Sequence changes in a nanobody designed against a Comamonadaceae DUF3297 family protein

The surface that the binder covered on its target, a DUF3297 family protein from Comamonadaceae, consisted of a largely hydrophobic patch of strand residues, bordered by a short stretch of helix and by loops rich in charged and polar side chains. The binder was a 120-residue nanobody (VHH). All structures and outcomes were computed rather than measured, with the effect of each change inferred from the predicted interface.

Target sequence: MNETTPFPPLPDHLSIDQRSPFHVAAVFEHDVGIRLNDKERLDVAEYCISEGWVKVPAGKTLDRKGNPLLIKLKGKVEAFYL

Starting binder sequence: EVQLAESGGGLVEPGGSLRLSCAASGRITSYYVMGWGRQAPGKQRELVATIDFLGNTKYVDSVKGRFTISRDNAKNTVYLQMNSLKPEDTAVYYCNAQRKTFRRPSSESWGQGTQVTVSS

Residues were numbered sequentially along each chain, not by an antibody scheme. In the starting model, CDR1 lay against target residues Ile16 to Arg19 and Arg64 to Pro68, while CDR2 met target Gln18, Arg19 and Glu29. CDR3 placed binder Phe102 in the hydrophobic patch and paired binder Arg103 and Arg104 with target Glu40 and Asp31, respectively. Each variant was compared with the parent sequence, meaning the best design at that point.

(1) Relative to the parent sequence, Arg104Thr made the nanobody a poorer predicted binder. This CDR3 arginine had rested against target Asp31 and formed a salt bridge with it, whereas threonine scarcely reached that residue. A short, neutral side chain probably could not replace the charge pair, and Arg104 was kept.

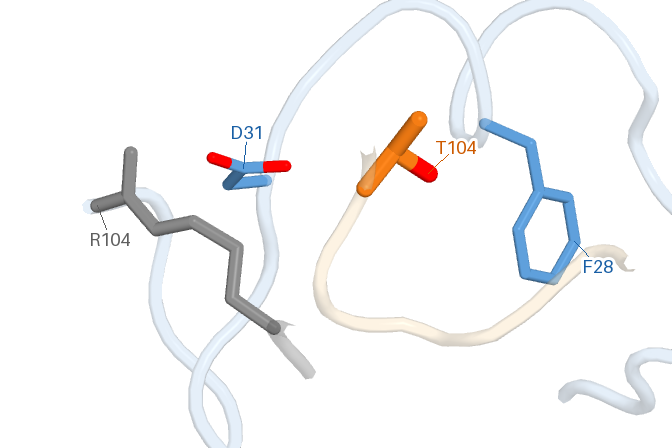
Arg104Thr near target Phe28 and Asp31, with the old binder laid onto the new pose; in close-ups the old side chain is gray, the new one orange and target residues blue. Here and below, any dashes link polar atoms that lie close in one sampled model; a bond that most other predictions lack is treated as absent in the text.

(2) For the Val33Thr variant, predicted binding was greatly diminished. Val33 in CDR1 had made only marginal contact with target Gln18, and the variant could not be placed reliably on the target. So slight a contact did not explain the loss, although a hydroxyl in place of a methyl group may have disturbed the nanobody's own packing.

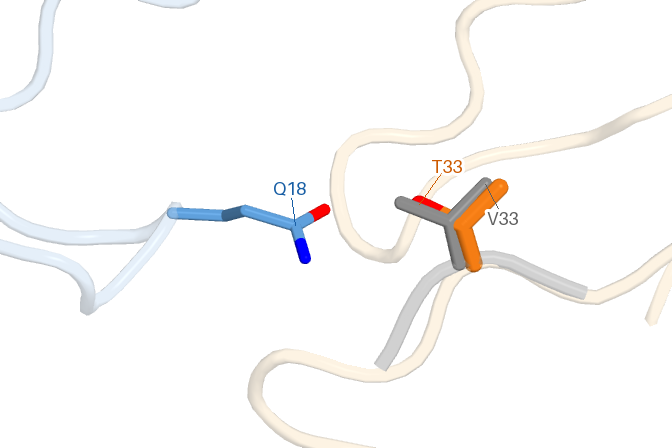
Val33Thr near target Gln18, with the variant laid onto the parent's pose.

(3) Once Ser30Glu was introduced, the nanobody was predicted to bind much more weakly. Ser30 in CDR1 had hydrogen-bonded to target Asp17 and Asn67, bonded through its backbone to Gln18, and lain against Arg19. The variant had no dependable binding orientation, plausibly because it brought a longer, negatively charged side chain next to Asp17.

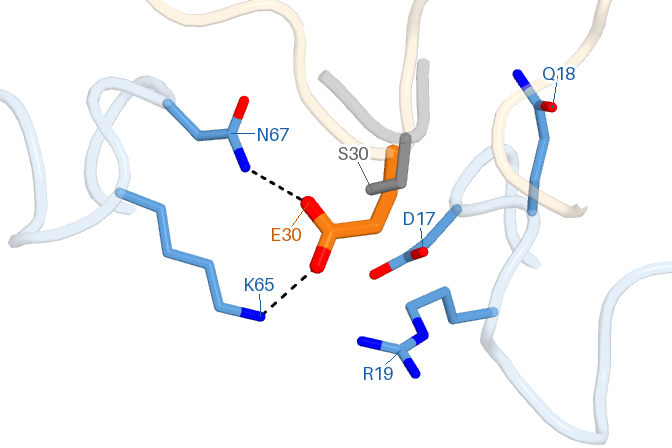
Ser30Glu with target Asp17, Gln18, Arg19, Lys65 and Asn67.

(4) Compared with the parent sequence, Ser30Gly gave a far poorer predicted binder. No well-defined complex emerged. Glycine removed the hydroxyl available to target Asp17 and Asn67 and would also have made CDR1 more flexible, and either effect could have contributed.

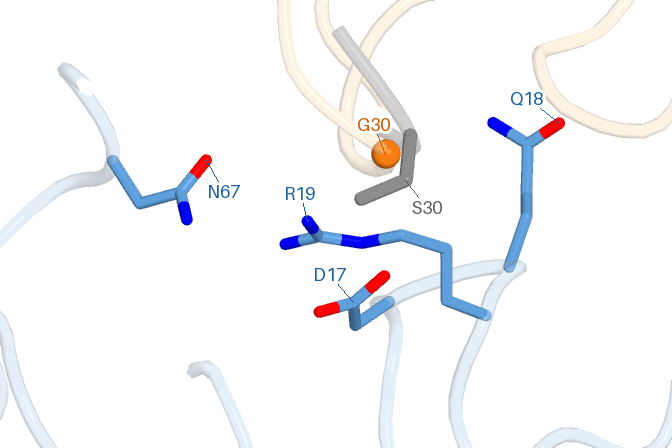
Ser30Gly with target Asp17, Gln18, Arg19 and Asn67.

(5) With Phe53Asp, computed binding was sharply reduced. The CDR2 phenylalanine had packed against target Gln18 and Arg19. Aspartate formed a hydrogen bond to Gln18 and a salt bridge with Arg19, but sat close to the like charge of target Asp17. Binder Leu54 gained contacts, while binder Arg27 and Thr29 lost several with target Lys65 to Asn67. The new salt bridge apparently did not compensate for the missing ring, the repulsion and the rearranged CDR1 contacts.

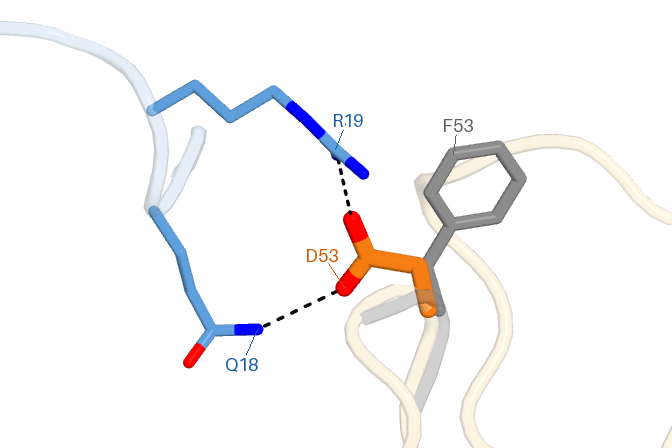
Phe53Asp beside target Gln18 and Arg19, with the old binder laid onto the new pose.

(6) After the Ser30Gln change, the nanobody became a weaker binder in the prediction. Glutamine preserved the hydrogen bonds to target Asp17, Gln18 and Asn67, and leaned on Asp17 instead of Arg19. However, binder Thr29 and Tyr31 both lost their contacts with Asn67, suggesting that the longer side chain fitted at its neighbours' expense.

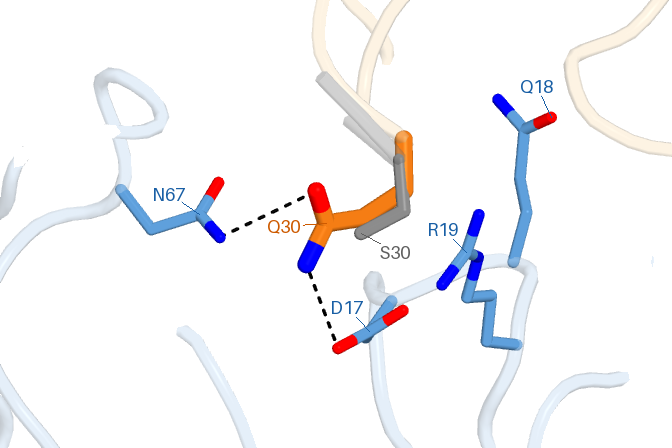
Ser30Gln with target Asp17, Gln18, Arg19 and Asn67.

(7) Relative to the parent sequence, Tyr31Arg made the modelled binding far poorer. The CDR1 tyrosine had touched target Ile16, Asp17, Asn67 and Pro68, of which arginine retained only Ile16. Binder Thr29 and Ser30 also lost interactions with Asn67. A flat aromatic ring probably bridged these target loops better than a flexible, charged chain.

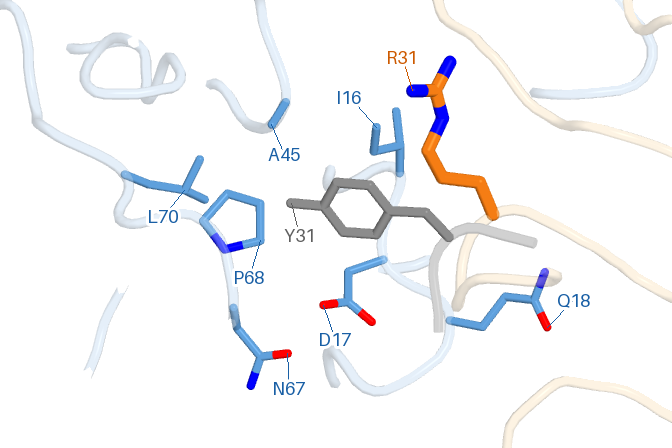
Tyr31Arg among target residues including Ile16, Asp17, Asn67 and Pro68.

(8) In the Ser30Ala variant, predicted binding was greatly diminished. Alanine still bonded through its backbone to target Gln18 and Asn67 and lay against Arg19, but the hydrogen bond to Asp17 disappeared. Binder Thr29 and Tyr31 also lost contacts around target Gly66 and Asn67. Together with the milder loss for glutamine, this suggested that a neutral, hydrogen-bonding side chain mattered here.

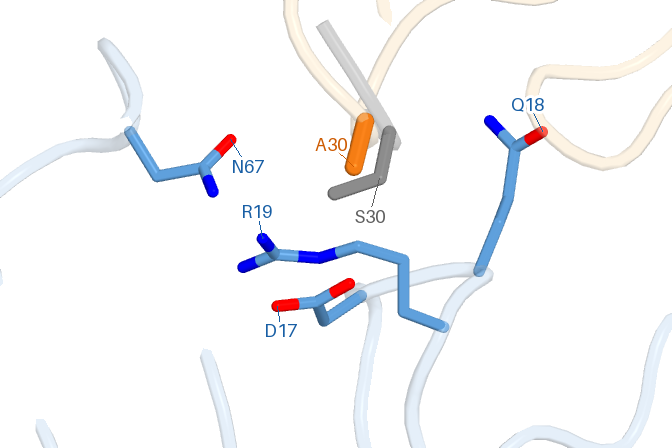
Ser30Ala with target Asp17, Gln18, Arg19 and Asn67.

(9) Once Ser30Phe was introduced, the expected binding became much weaker. The prediction did not settle on a reliable complex. A bulky ring with no hydrogen-bonding group presumably suited the polar space between target Asp17 and Asn67 poorly, and serine remained in the parent sequence.

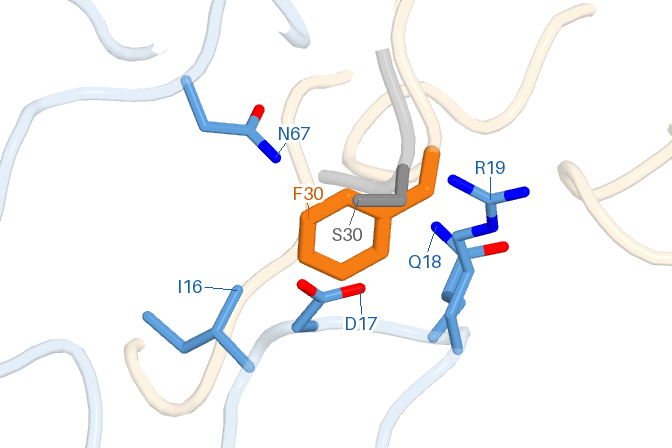
Ser30Phe near target Ile16 to Arg19 and Asn67, with the variant laid onto the parent's pose.

(10) Against the parent sequence, Tyr32Leu produced a far poorer predicted binder. Tyr32 in CDR1 had engaged target Gln18 only through a backbone hydrogen bond, which leucine could in principle also make, yet the variant's placement was uncertain. The contacts did not account for this result; the ring may have supported the shape of the binding loops.

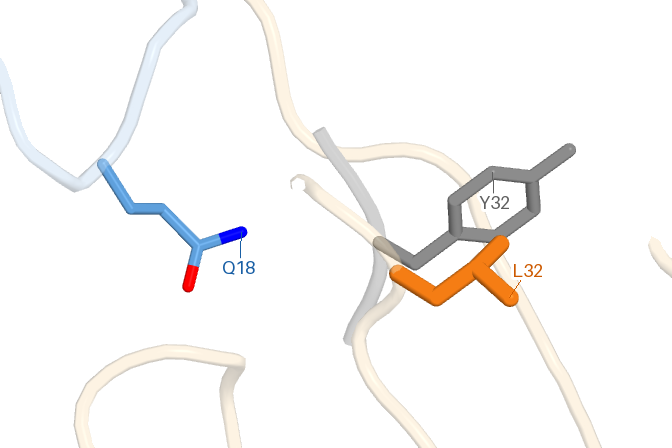
Tyr32Leu near target Gln18, with the variant laid onto the parent's pose.

(11) For Phe102Asp, computed binding fell steeply. Phe102 in CDR3 had been surrounded by target Leu14, Ile16, Phe28, Val32, Ile34, Val44, Ala45 and Tyr47, with a main-chain hydrogen bond to Val32. The variant yielded no trustworthy arrangement. Aspartate would have left this pocket underfilled and buried a charge among nonpolar groups, consistent with the ring acting as an anchor.

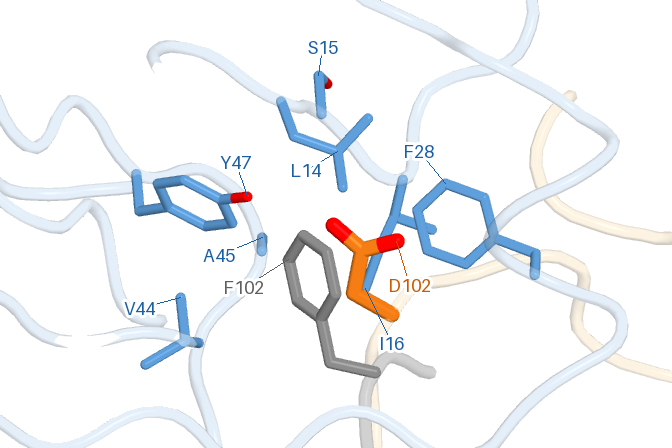
Phe102Asp among target residues including Leu14, Ile16, Phe28, Val44 and Tyr47, with the variant laid onto the parent's pose.

(12) With Asp52His in place, the nanobody became a much weaker predicted binder. Asp52 in CDR2 had only grazed target Gln18, and no convincing complex was obtained with histidine. Direct contacts offered little explanation, though the added bulk or lost charge might have altered CDR2.

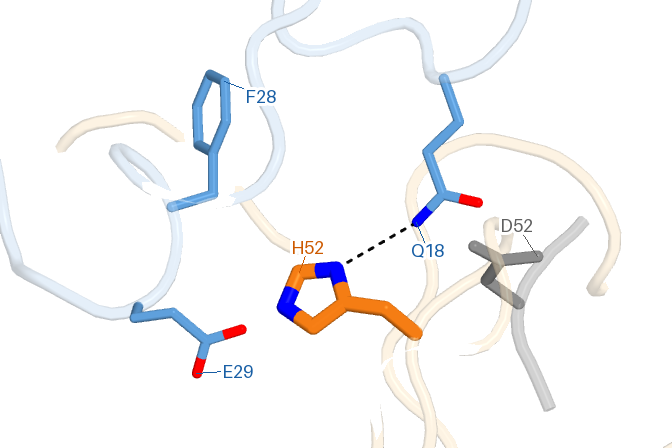
Asp52His with target Gln18, Phe28 and Glu29.

(13) Relative to the parent sequence, Tyr31Phe made the nanobody a better predicted binder. The binder shifted on the target, and the ring, still touching Ile16, exchanged target Asp17, Asn67 and Pro68 for Asp43, Val44, Ala45 and Pro57. Binder Ser30 gained contact with target Pro57, and binder Phe53 with target Ile16 and Pro68, while binder Arg27 and Thr29 gave up contacts with target Lys65 to Asn67. Removing the hydroxyl probably let the ring settle on a more hydrophobic surface. The change was carried forward.

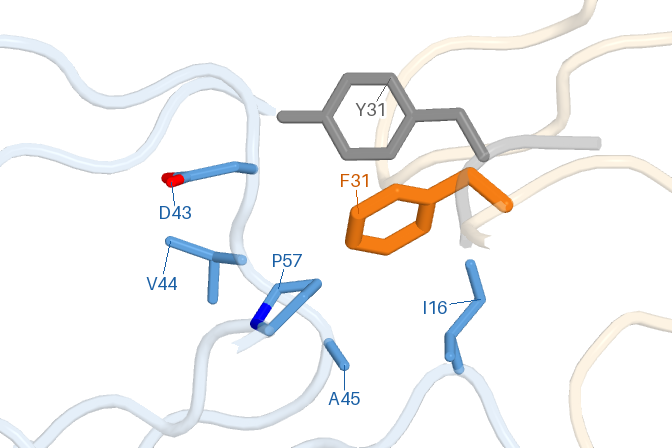
Tyr31Phe with target Ile16, Asp43, Val44, Ala45 and Pro57, with the old binder laid onto the new pose.

(14) In the Phe53Tyr variant, predicted binding was much lower than for the new parent sequence. The ring left target Ile16 and Pro68 for Gln18 and Arg19, its partners in the starting model. Binder Ser30 lost contact with target Pro57, as did binder Arg103 with target Asp31. The added hydroxyl may have been poorly tolerated at the nonpolar site that Phe53 had come to occupy.

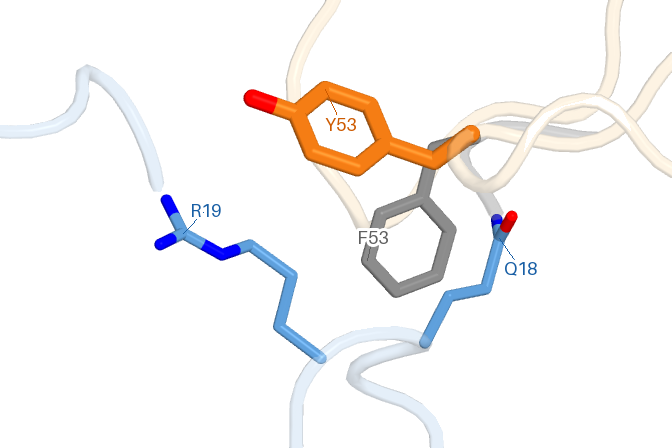
Phe53Tyr beside target Gln18 and Arg19, with the old binder laid onto the new pose.

(15) Once Asn56Trp was introduced, modelled binding became far weaker. Asn56 in CDR2 had hydrogen-bonded to target Asp17 and Arg19, whereas tryptophan kept only the packing against Arg19. Binder Asp52 gained a salt bridge with target Arg19 and binder Phe102 a contact with target Glu46, but binder Arg103 left target Asp31. The large, rigid indole perhaps fitted this loop too poorly to replace what asparagine had supplied.

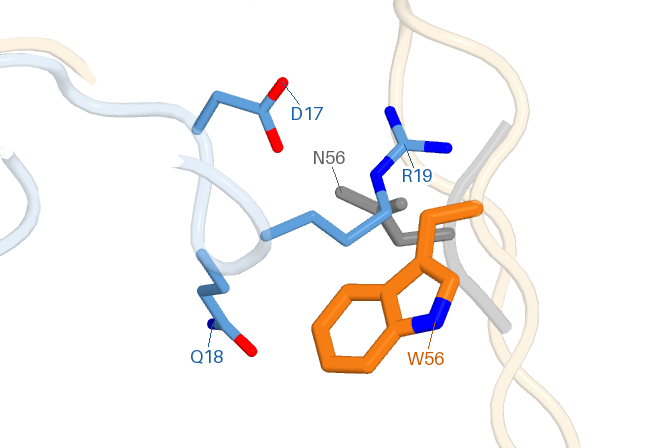
Asn56Trp with target Asp17, Gln18 and Arg19.

(16) Compared with the parent sequence, Asn56Leu gave a better predicted binder. Leucine also gave up the asparagine's hydrogen bonds, but it lay against both target Gln18 and Arg19, and the backbone of binder Leu54 gained a hydrogen bond to Arg19. Glutamine and arginine carry nonpolar methylene groups below their polar tips, and a close fit to these may have outweighed the lost bonds. Leu56 joined Phe31 in the parent sequence.

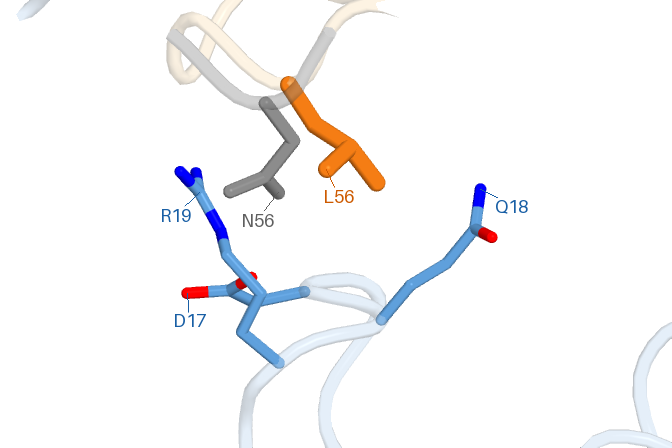
Asn56Leu with target Asp17, Gln18 and Arg19.

(17) For Leu54Val, computed binding was greatly diminished. Leu54 in CDR2 had rested on target Asp17, with its backbone bonded to Arg19 and Asn67, whereas valine merely brushed Gln18 and Arg19. Binder Ser30, Phe31 and Phe53 lost contact with target Pro57, Val44 and Pro68, respectively, although binder Arg103 gained target Leu42. The shorter, β-branched side chain seemed to unsettle both CDR1 and CDR2.

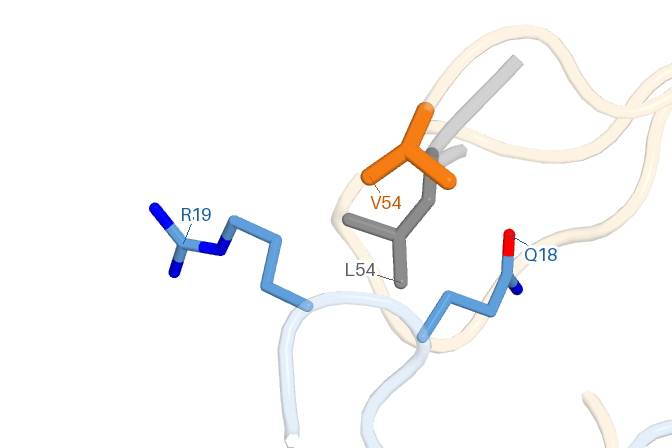
Leu54Val near target Gln18 and Arg19, with the old binder laid onto the new pose.

(18) After the Leu56Thr change, the nanobody was predicted to bind much more weakly. Threonine retained contact with target Arg19 but not Gln18. Binder Asp52 came close to the like charge of target Asp17, and binder Phe102 added a contact with target Glu46. Of the residues tried at position 56, only leucine packed against both Gln18 and Arg19, which pointed to its reach and shape as the likely advantage.

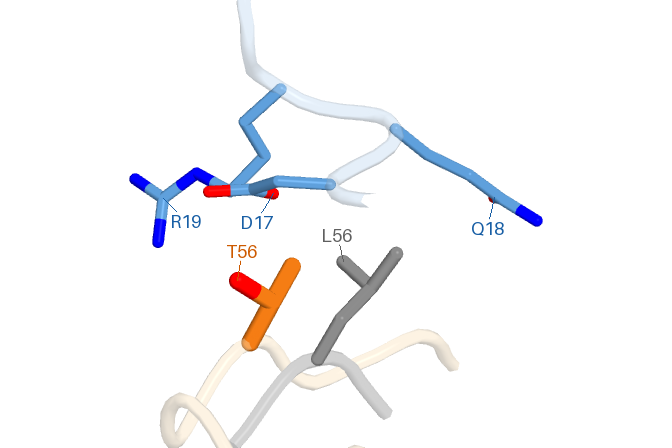
Leu56Thr with target Asp17, Gln18 and Arg19.

(19) Relative to the parent sequence, Thr101Ile made the nanobody a far poorer predicted binder. Thr101 in CDR3 had only skimmed target Ile16, Phe28 and Leu42, and the variant could not be positioned with confidence. These light contacts left the loss unexplained, although added bulk or removal of the hydroxyl could have distorted the loop presenting binder Phe102.

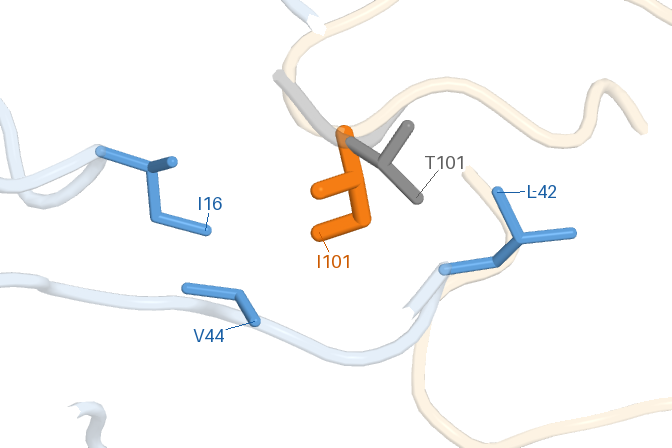
Thr101Ile with target Ile16, Leu42 and Val44.

The best design overall was variant 16, which carried Tyr31Phe/Asn56Leu. It was predicted to bind far better than the starting design, and its interface was modelled with confidence.

Final binder sequence: EVQLAESGGGLVEPGGSLRLSCAASGRITSFYVMGWGRQAPGKQRELVATIDFLGLTKYVDSVKGRFTISRDNAKNTVYLQMNSLKPEDTAVYYCNAQRKTFRRPSSESWGQGTQVTVSS

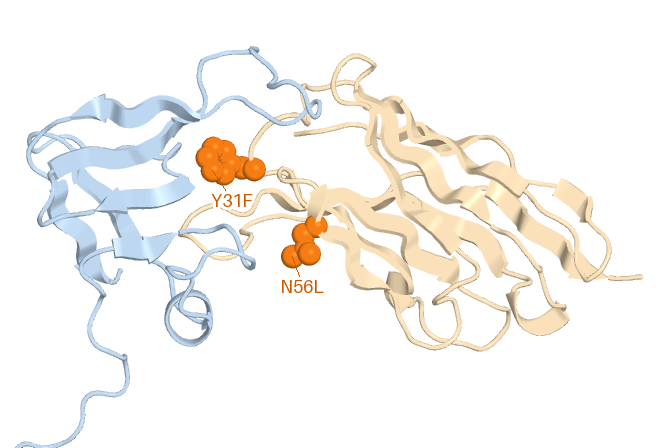
The whole final complex, with the target pale blue, the binder pale orange and the side chains changed by Tyr31Phe/Asn56Leu as orange spheres.

Taken together, the predictions favored a binder with nonpolar rings on the target's hydrophobic surfaces and complementary charges at the rim. In CDR3, this meant Phe102 in the pocket lined by target Leu14, Ile16, Phe28 and their neighbours, with Arg104 paired to target Asp31. Binder Arg103 paired similarly with target Glu40 but was never varied. Phenylalanine was preferred to tyrosine or the charged residues tried at binder positions 31 and 53, whose rings finally lay on target Ile16, Val44, Ala45 and Pro57 and on Ile16 and Pro68, respectively. Leucine was favored at binder positions 54 and 56, along target Asp17 to Arg19. Binder position 30 was best served by the small, polar serine, although its alternatives were examined only before the pose shifted.

The predictions argued against aspartate in place of an interface ring, shorter β-branched residues at binder positions 54 and 56, and tryptophan at 56. They also favored retaining binder Tyr32, Val33, Asp52 and Thr101, whose side chains made little contact with the target but whose tested replacements each caused a large loss of predicted binding.